# Reshaping a nanobody against an AsnC family regulator

The target is an AsnC family transcriptional regulator from Nitrososphaerota.

Target sequence: MPKAYILINTEPDVEEEFIEEVNKLDGIVEVASVYGRYDFVVIVKSDTMEKVKDIITWKIRRIRSVKSTITLIGV

Starting nanobody, numbered sequentially along the chain: QVQLQESGGGSVQAGGSLRLSCVASGSTSGIEIMDWYRQAPGKQRELVAGIDSEGRTDYGDFVKGRFTISRDNAKNTVYLQMDSLKPEDTAVYYCAAYDYIFFAEDEIYWGHGTQVTVSS

Predicted starting complex, target first:
């Protein structure tokens, strides 16, 4: 199944809101808090790459706390 | 770097209509989705409507067919037609834009907002 890794920065003070919202979504394999230039790594997996892209663009990026993202396509 | 400018806000009586516009300028070729959000005093910002480059749309539950989002890709402009307005629709309305550049950091771009006031 197609998979993507999304590196995410959130607004301050709303990280718990982000985790709660992401865990409601279909296709989420993992949400990890990380140190570095990003706050989280989210792994998304679905039947088609179009569905993976839709989860990212219509769902993840719309979570109120999300400030910026970068998407890495899994192989 | 994308700049968003909203217009079309104002005051109307309940039951009235307004049409909001949001013009995107700058590096706009990668924009995938454009959204309208609103925020009333003392409330969290909430999704009103969104539209992608293919014309697929999504609406907040409270909209219930009263608002219509549309997009003119040639003008990099998104519109929100707001009909049957209620006092509860009083808020600042924000435009947001999202791109999809793989392997490059992206951000969500926000406009400055336009006030909509609906009086009974």
């Amino acid at each position: 199944m197609p998979k993507a890794y999304i590196l995410i920065n959130t607004e301050p003070d709303v990280e718990e809101e982000f985790i709660e919202e992401v865990n409601k979504l279909d296709g989420i394999v993992e949400v990890a808090s990380v140190y570095g230039r990003y706050d989280f790594v989210v792994i998304v997996k679905s039947d088609t790459m179009e569905k993976v892209k839709d989860i990212i663009t219509w769902k993840i990026r719309r979570i109120r706390s999300v400030k910026s993202t970068i998407t890495l396509i899994g192989v | 770097q994308v700049q968003l400018q909203e217009s079309g806000g104002g005051s109307v009586q309940a039951g009235g209509s307004l049409r909001l516009s949001c013009v995107a300028s700058g590096s706009t070729s990668g924009i995938e989705i454009m959204d309208w959000y609103r925020q009333a005093p003392g409330k969290q910002r909430e999704l009103v409507a969104g539209i992608d480059s293919e014309g697929r749309t999504d609406y907040g539950d409270f909209v219930k067919g009263r608002f219509t989002i549309s997009r003119d890709n040639a003008k990099n402009t998104v519109y929100l037609q707001m009909d049957s307005l209620k006092p509860e629709d009083t808020a600042v309305y924000y435009c947001a834009a999202y791109d999809y550049i793989f392997f490059a950091e992206d951000e969500i771009y926000w406009g400055h907002g336009t006030q909509v006031t609906v009086s009974s």

All structures and effects here come from comparing computed models, and none is measured.

## 1. D35T+F102Q

If D35T+F102Q is made, binding is predicted to be poorer. In the starting nanobody, Asp35 forms a salt bridge with target Arg62, and Phe102 rests against target Thr71 and Ile73. The mutant cannot be placed reliably on the target. Losing either the charge or the hydrophobic ring could be responsible, and the starting design remains the current lead.

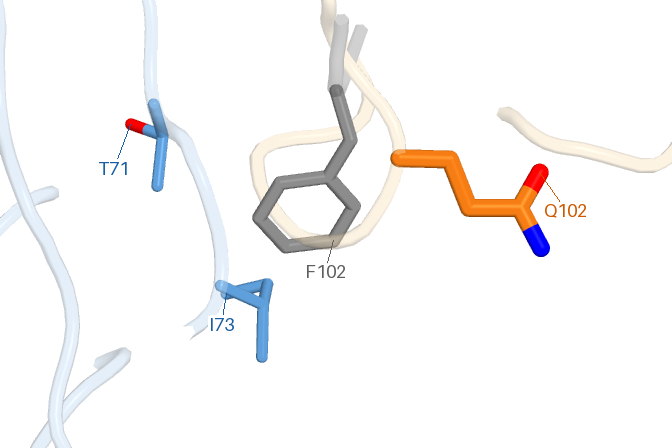
F102Q near target Thr71 and Ile73, with the old side chain gray, the new one orange and target residues blue. Here and below, any dashes link polar atoms that lie close in one sampled model; some don't hold up in repeat predictions, and the text doesn't count them.

## 2. I33L+G50S+F102Y+D106Q

The prediction marks I33L+G50S+F102Y+D106Q as affinity-reducing. No dependable binding arrangement emerges. In the current lead, Asp106 pairs with the charge of target Arg61 and hydrogen bonds to target Thr69, so neutralizing it is a plausible cost, though any of the four replacements may contribute.

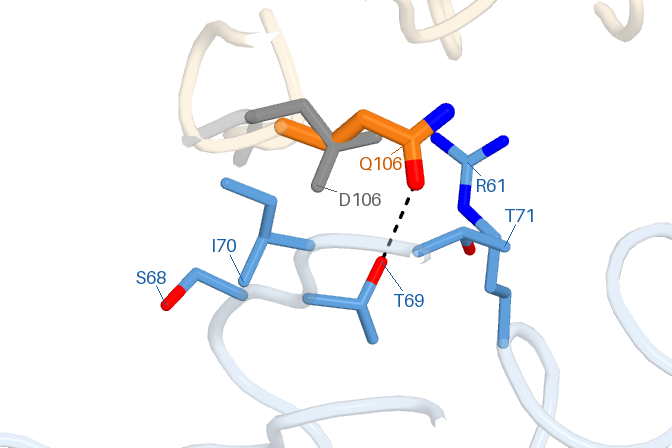
D106Q beside target Arg61 and the strand from Ser68 to Thr71.

## 3. I33L

On its own, I33L has a favorable computed effect on binding. This CDR1 residue lies against target Thr57 and Trp58 both before and after. Leucine branches farther from the backbone and may fit the helix surface better, but the contacts do not explain the gain: binder Phe102 even loses target Thr71, and binder Asp106 loses its salt bridge. This mutant becomes the current lead.

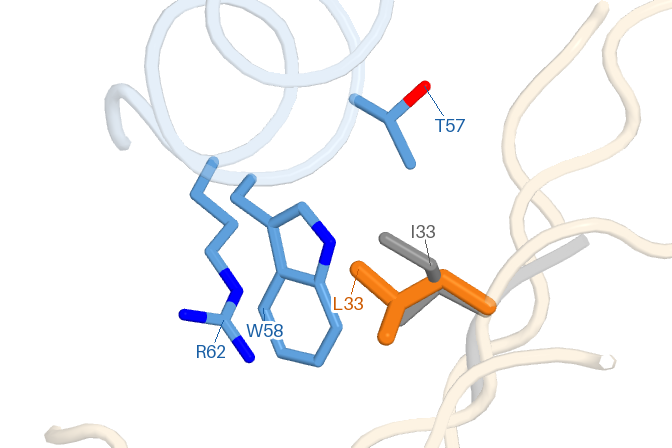
I33L beside target Thr57, Trp58 and Arg62.

## 4. E32D+D52N+E54D+D99E

Engineered into the current lead, E32D+D52N+E54D+D99E is predicted to tighten binding. In CDR1, Glu32 only grazes target Thr57, whereas Asp32 makes a salt bridge with target Lys53. In CDR2, shortening Glu54 withdraws a negative charge from beside target Glu50. Binder positions 52 and 99 keep their contacts with target Trp58 and Arg61, respectively.

Elsewhere in the binder, Leu33 shifts from target Thr57 to Arg62, Tyr100 meets target Thr57, and Glu105 hydrogen bonds to target Ser68. Better charge placement is a reasonable explanation, although no replacement is isolated. All four carry forward.

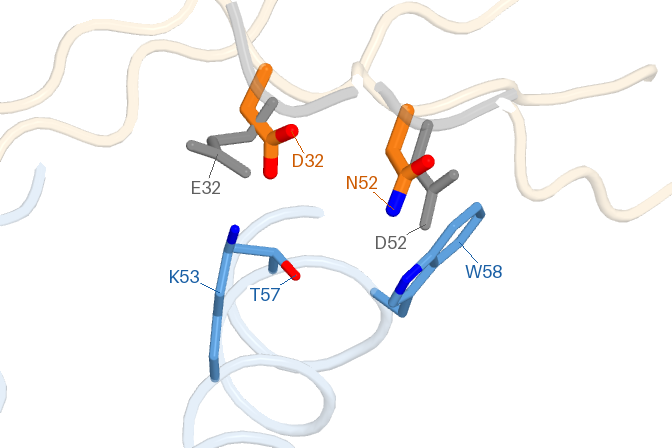
E32D and D52N with target Lys53, Thr57 and Trp58.

## 5. F103G+I108V

In the model, F103G+I108V seems to help binding. Both replacements are in CDR3. Gly103 gives up the ring's contact with target Leu72 but retains the backbone-to-backbone hydrogen bond with target Thr71. Ile108 sits against target Val66, while the smaller Val108 only brushes target Arg61 and Lys67. Reduced packing does not explain an improvement; perhaps a less bulky, more flexible loop settles more easily along the strand. Both replacements are kept.

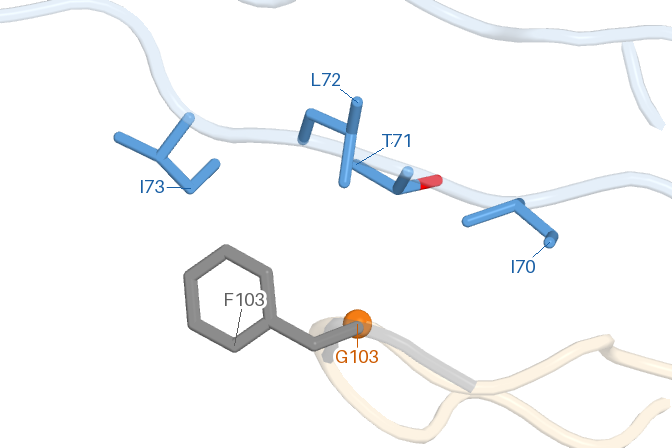
F103G along the target strand from Ile70 to Ile73.

## 6. F102L+E107N

With F102L+E107N, binding is expected to be better. Binder Phe102 contacts target Leu72 and Ile73, while Leu102 contacts target Thr71 and Ile73, keeping a hydrophobic side chain on the strand. Binder position 107 retains its backbone hydrogen bond to target Arg61, and neighboring Asp106 gains one. Either replacement could improve the seating of CDR3, and both join the current lead.

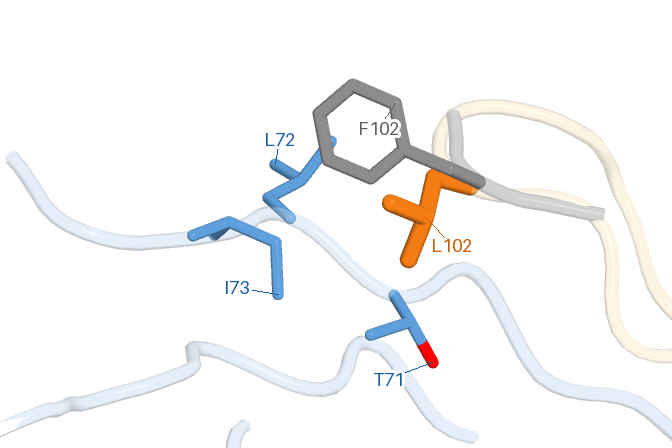
F102L beside target Thr71, Leu72 and Ile73.

## 7. D58Y

D58Y is predicted to be strongly affinity-reducing. Asp58 in CDR2 lies against target Trp58 and forms a salt bridge with target Arg62. Tyrosine preserves the tryptophan contact but cannot supply the charge, and binder Leu33 also loses touch with that arginine. This single replacement suggests that an acid matters much more here than added aromatic surface. Asp58 stays.

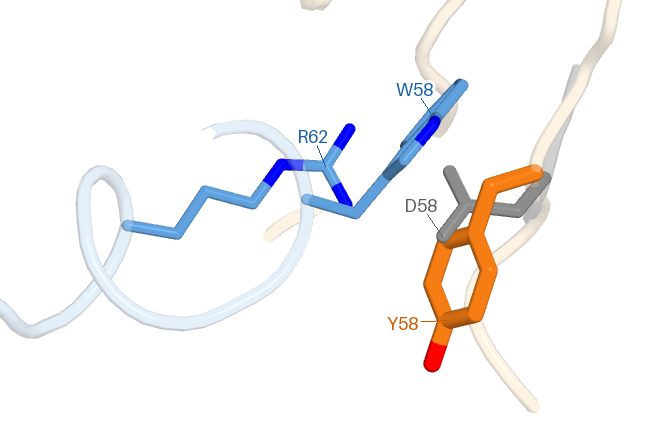
D58Y beside target Trp58 and Arg62.

## 8. Y100M

The modelled effect of Y100M on binding is unfavorable. Tyr100 in CDR3 spans target Lys53 and Thr57 on the helix and Thr71 on the strand. Methionine keeps both threonines but trades the lysine for target Ile56, while binder Asp54 approaches the like-charged target Glu50. A broad, rigid ring probably fills this junction better than a flexible chain, and Tyr100 is retained.

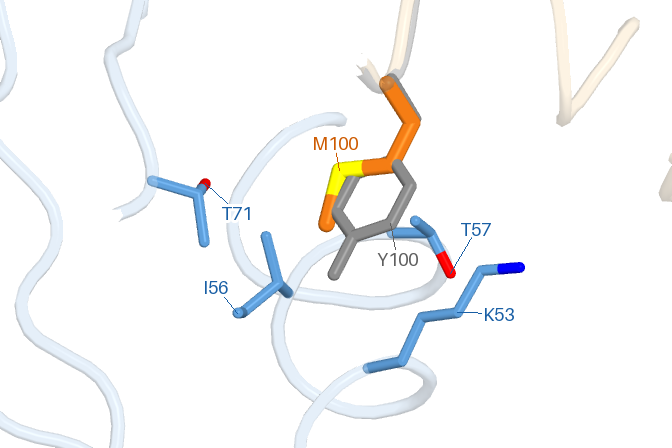
Y100M among target Lys53, Ile56, Thr57 and Thr71.

## 9. L33E+D35G

L33E+D35G appears to hurt predicted binding badly. In the current lead, Leu33 covers target Trp58 and Arg62, and Asp35 pairs with that arginine. The mutant has no trustworthy docked position. Putting a charge at a hydrophobic contact and deleting a salt bridge could each be damaging, and neither replacement is kept.

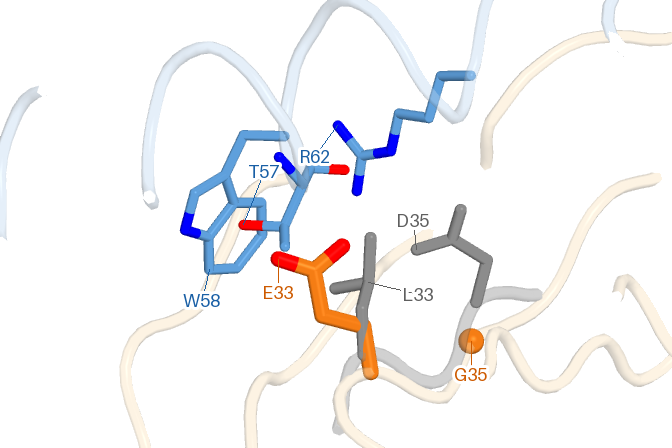
L33E+D35G, laid onto the earlier design's pose, near target Thr57, Trp58 and Arg62.

## 10. G50R+D106N

If G50R+D106N is made, binding is expected to be far poorer. Gly50 in CDR2 scarcely reaches target Trp58 and Arg62. Arg50 presses against the tryptophan and hydrogen bonds to the target backbone at Thr57 and Trp58, but binder Leu33, Asp35 and Asp58 all lose their interactions with target Arg62. The bulky cation probably disrupts this acidic cluster. Binder Asn106 also keeps the bond to target Thr69 while losing the one to Arg61. The mutant is dropped.

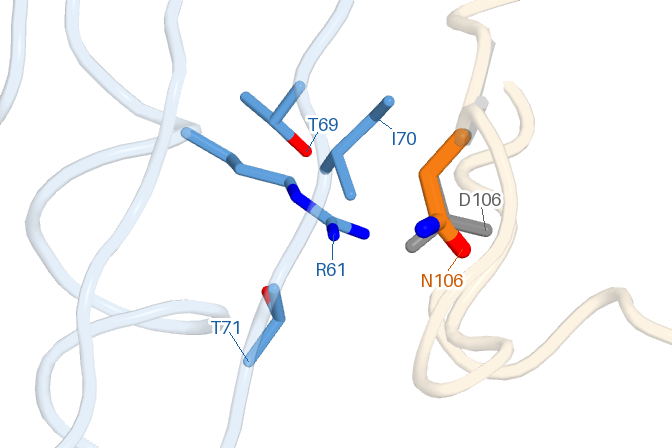
D106N with target Arg61, Thr69, Ile70 and Thr71.

## 11. Y98T+D106N

The model classes Y98T+D106N as affinity-reducing. Both CDR3 positions keep their partners: 98 touches target Arg61, and 106 bonds through its backbone to target Arg61 and Thr69. The losses lie elsewhere, between binder Leu33 and target Arg62, binder Glu99 and target Arg61, and binder Tyr100 and target Thr71. The original pair, which stays, may help position its neighbors.

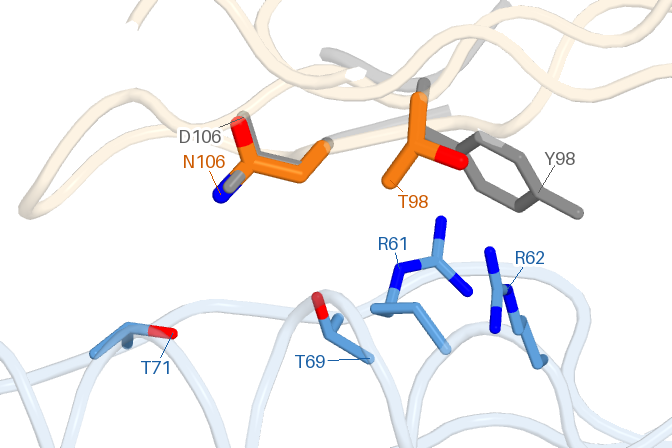
D106N and Y98T near target Arg61, Arg62, Thr69 and Thr71.

## 12. N52Y+E99R+Y100F+G103D

For N52Y+E99R+Y100F+G103D, the computed effect on binding is highly unfavorable. The original residues contact target Trp58, Arg61 and the Lys53, Thr57 and Thr71 patch, but the mutant's placement is too uncertain to interpret. Reversing a charge near target Arg61 is one suspect, and losing glycine's flexibility is another. The current lead stands.

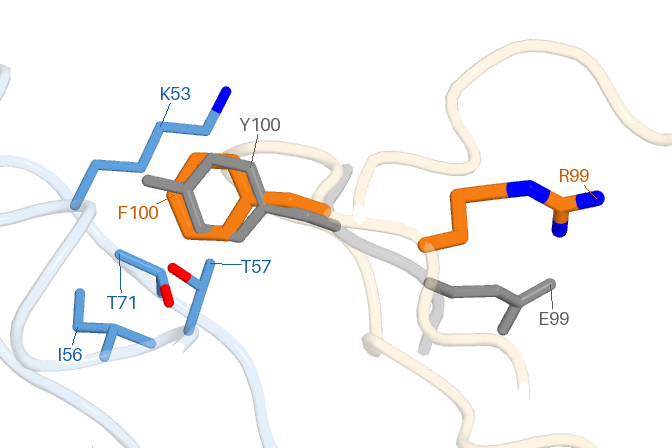
Y100F and E99R with target Lys53, Ile56, Thr57 and Thr71.

## 13. N107H

Built into the current lead, N107H roughly preserves predicted binding. Asparagine and histidine make the same backbone hydrogen bond to target Arg61, which may be why this side-chain exchange matters little. With no clear gain, Asn107 remains.

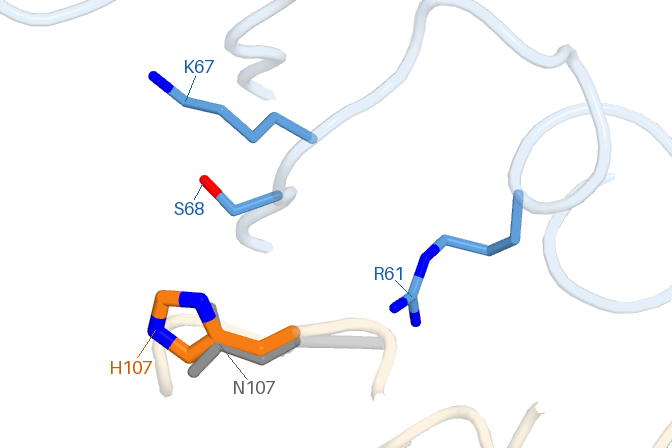
N107H near target Arg61, Lys67 and Ser68.

## 14. D58K+V108Y

D58K+V108Y seems to damage modelled binding severely. Binder Lys58 still touches target Trp58, but forfeits the salt bridge to target Arg62 and brings a positive charge near target Lys59. Binder Tyr108 leans on target Arg61, which loses its backbone hydrogen bonds from binder Glu99 and Asp106. Both arginine sites look disturbed, and neither replacement carries forward.

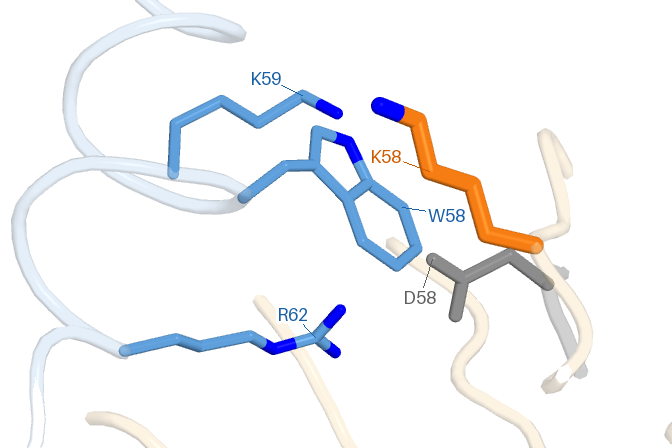
D58K beside target Trp58, Lys59 and Arg62.

## 15. D32E+L33E+Y98D+V108Q

With D32E+L33E+Y98D+V108Q, binding is predicted to be much poorer. No reliable complex emerges. Binder Leu33 and Tyr98 ordinarily provide packing around target Trp58, Arg61 and Arg62, and both become acids here. Nearby arginines may not compensate for that lost surface, although the other two replacements could also contribute. The mutant is set aside.

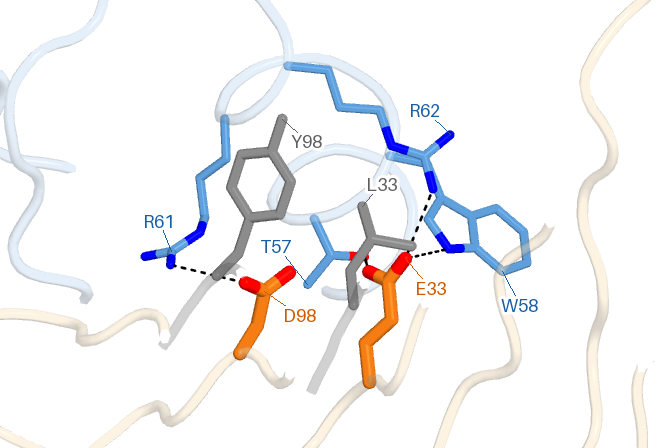
L33E and Y98D with target Thr57, Trp58, Arg61 and Arg62.

## 16. Y98R+V108I

Y98R+V108I is computed to be affinity-reducing. Where binder Tyr98 rests on target Arg61, Arg98 hydrogen bonds to that residue's backbone and lies against target Arg62, which loses contact with binder Leu33. Binder position 108 remains only marginally engaged. Repulsion between the arginines is a plausible cause, and the current lead is unchanged.

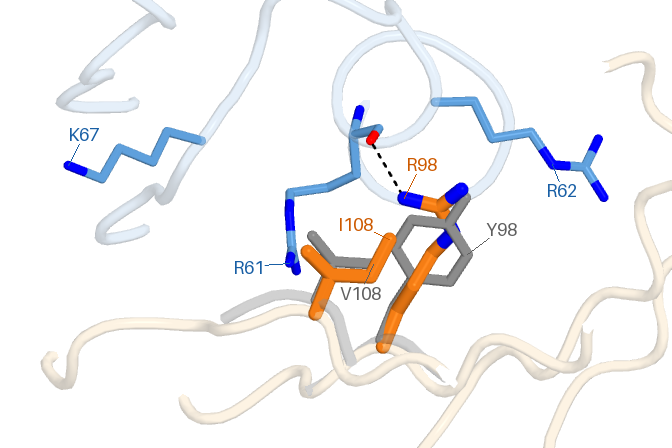
Y98R+V108I near target Arg61, Arg62 and Lys67.

## 17. A104S+V108Y

The predicted effect of A104S+V108Y on binding is strongly unfavorable. Binder position 104 only skims the target strand as either alanine or serine. Tyr108 again settles on target Arg61, and binder Glu99 and Asp106 again lose their bonds to it. The resemblance to mutant 14 suggests crowding by the ring, without clearing the serine. Neither is kept.

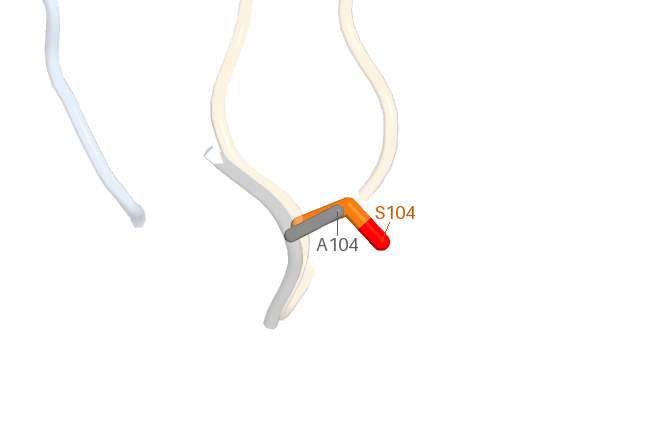
A104S, with no target residue close enough to be drawn.

## 18. N52M+V108Y

Introduced into the current lead, N52M+V108Y is expected to loosen binding. In CDR2, Met52 adds target Thr57 to the existing Trp58 contact. Tyr108 once more meets target Arg61, and the bond from binder Glu99 disappears, as do contacts from binder Leu33 to target Arg62 and binder Tyr100 to target Thr57. Binder Asp106 keeps its bond this time, perhaps explaining the smaller penalty. The mutant is not adopted.

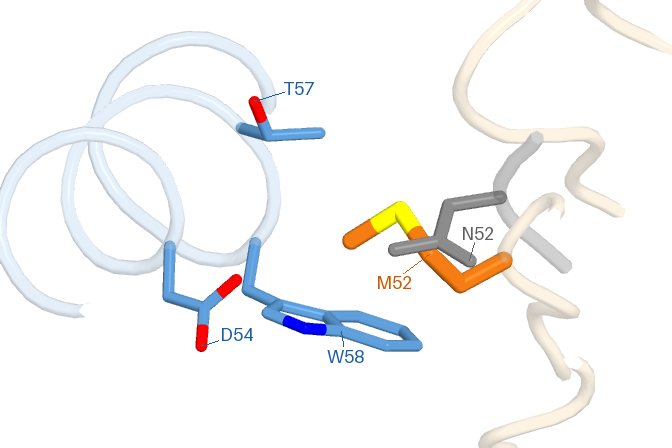
N52M beside target Asp54, Thr57 and Trp58.

## The resulting design

The best design is mutant 6, predicted to bind far better than the start. It carries E32D+I33L+D52N+E54D+D99E+F102L+F103G+E107N+I108V, and its interface is modelled with confidence.

Final sequence: QVQLQESGGGSVQAGGSLRLSCVASGSTSGIDLMDWYRQAPGKQRELVAGINSDGRTDYGDFVKGRFTISRDNAKNTVYLQMDSLKPEDTAVYYCAAYEYILGAEDNVYWGHGTQVTVSS

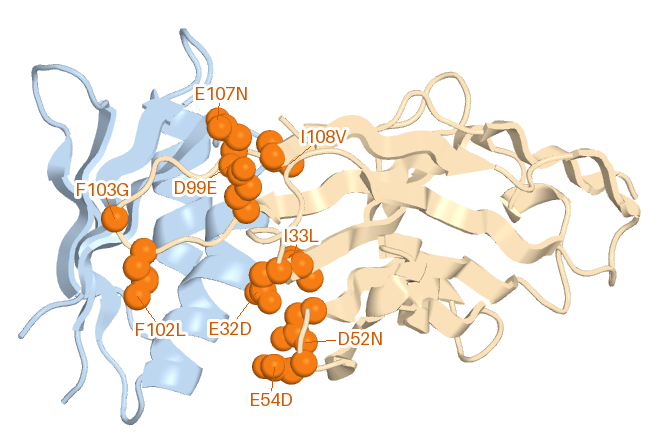
The final complex, with the target pale blue, the binder pale orange and side chains that differ from the start as orange spheres.

## What this target wants from a binder

On the target helix, the predictions favor well-placed acids beside hydrophobic packing. Binder Asp35 and Asp58 pair with target Arg62, while Leu33 and framework Leu47 lie against it. Binder Leu33, Asn52 and Asp58 also cover target Trp58. Further salt bridges join binder Asp32 to target Lys53, and binder Arg56 to target Glu50 and Asp54. Single replacements give the clearest support for leucine at binder position 33, aspartate at 58 and tyrosine at 100.

In CDR3, the predictions favor a loop that presents its backbone: Gly103 and Asp106 to target Thr71 and Thr69, and Glu99, Asp106 and Asn107 to target Arg61. Binder Tyr98, Tyr100 and Leu102 supply packing, Glu105 pairs with target Arg37, and position 107 tolerates histidine.

The predictions disfavor removing the acid at binder position 58. On evidence from combined replacements, they also argue against losing Asp35, placing positive charges at 50, 58 or 98, putting acids at 33 or 98, and enlarging 108 to tyrosine. In these models, new contacts tend not to repay disturbing the arrangement around target Arg61 and Arg62.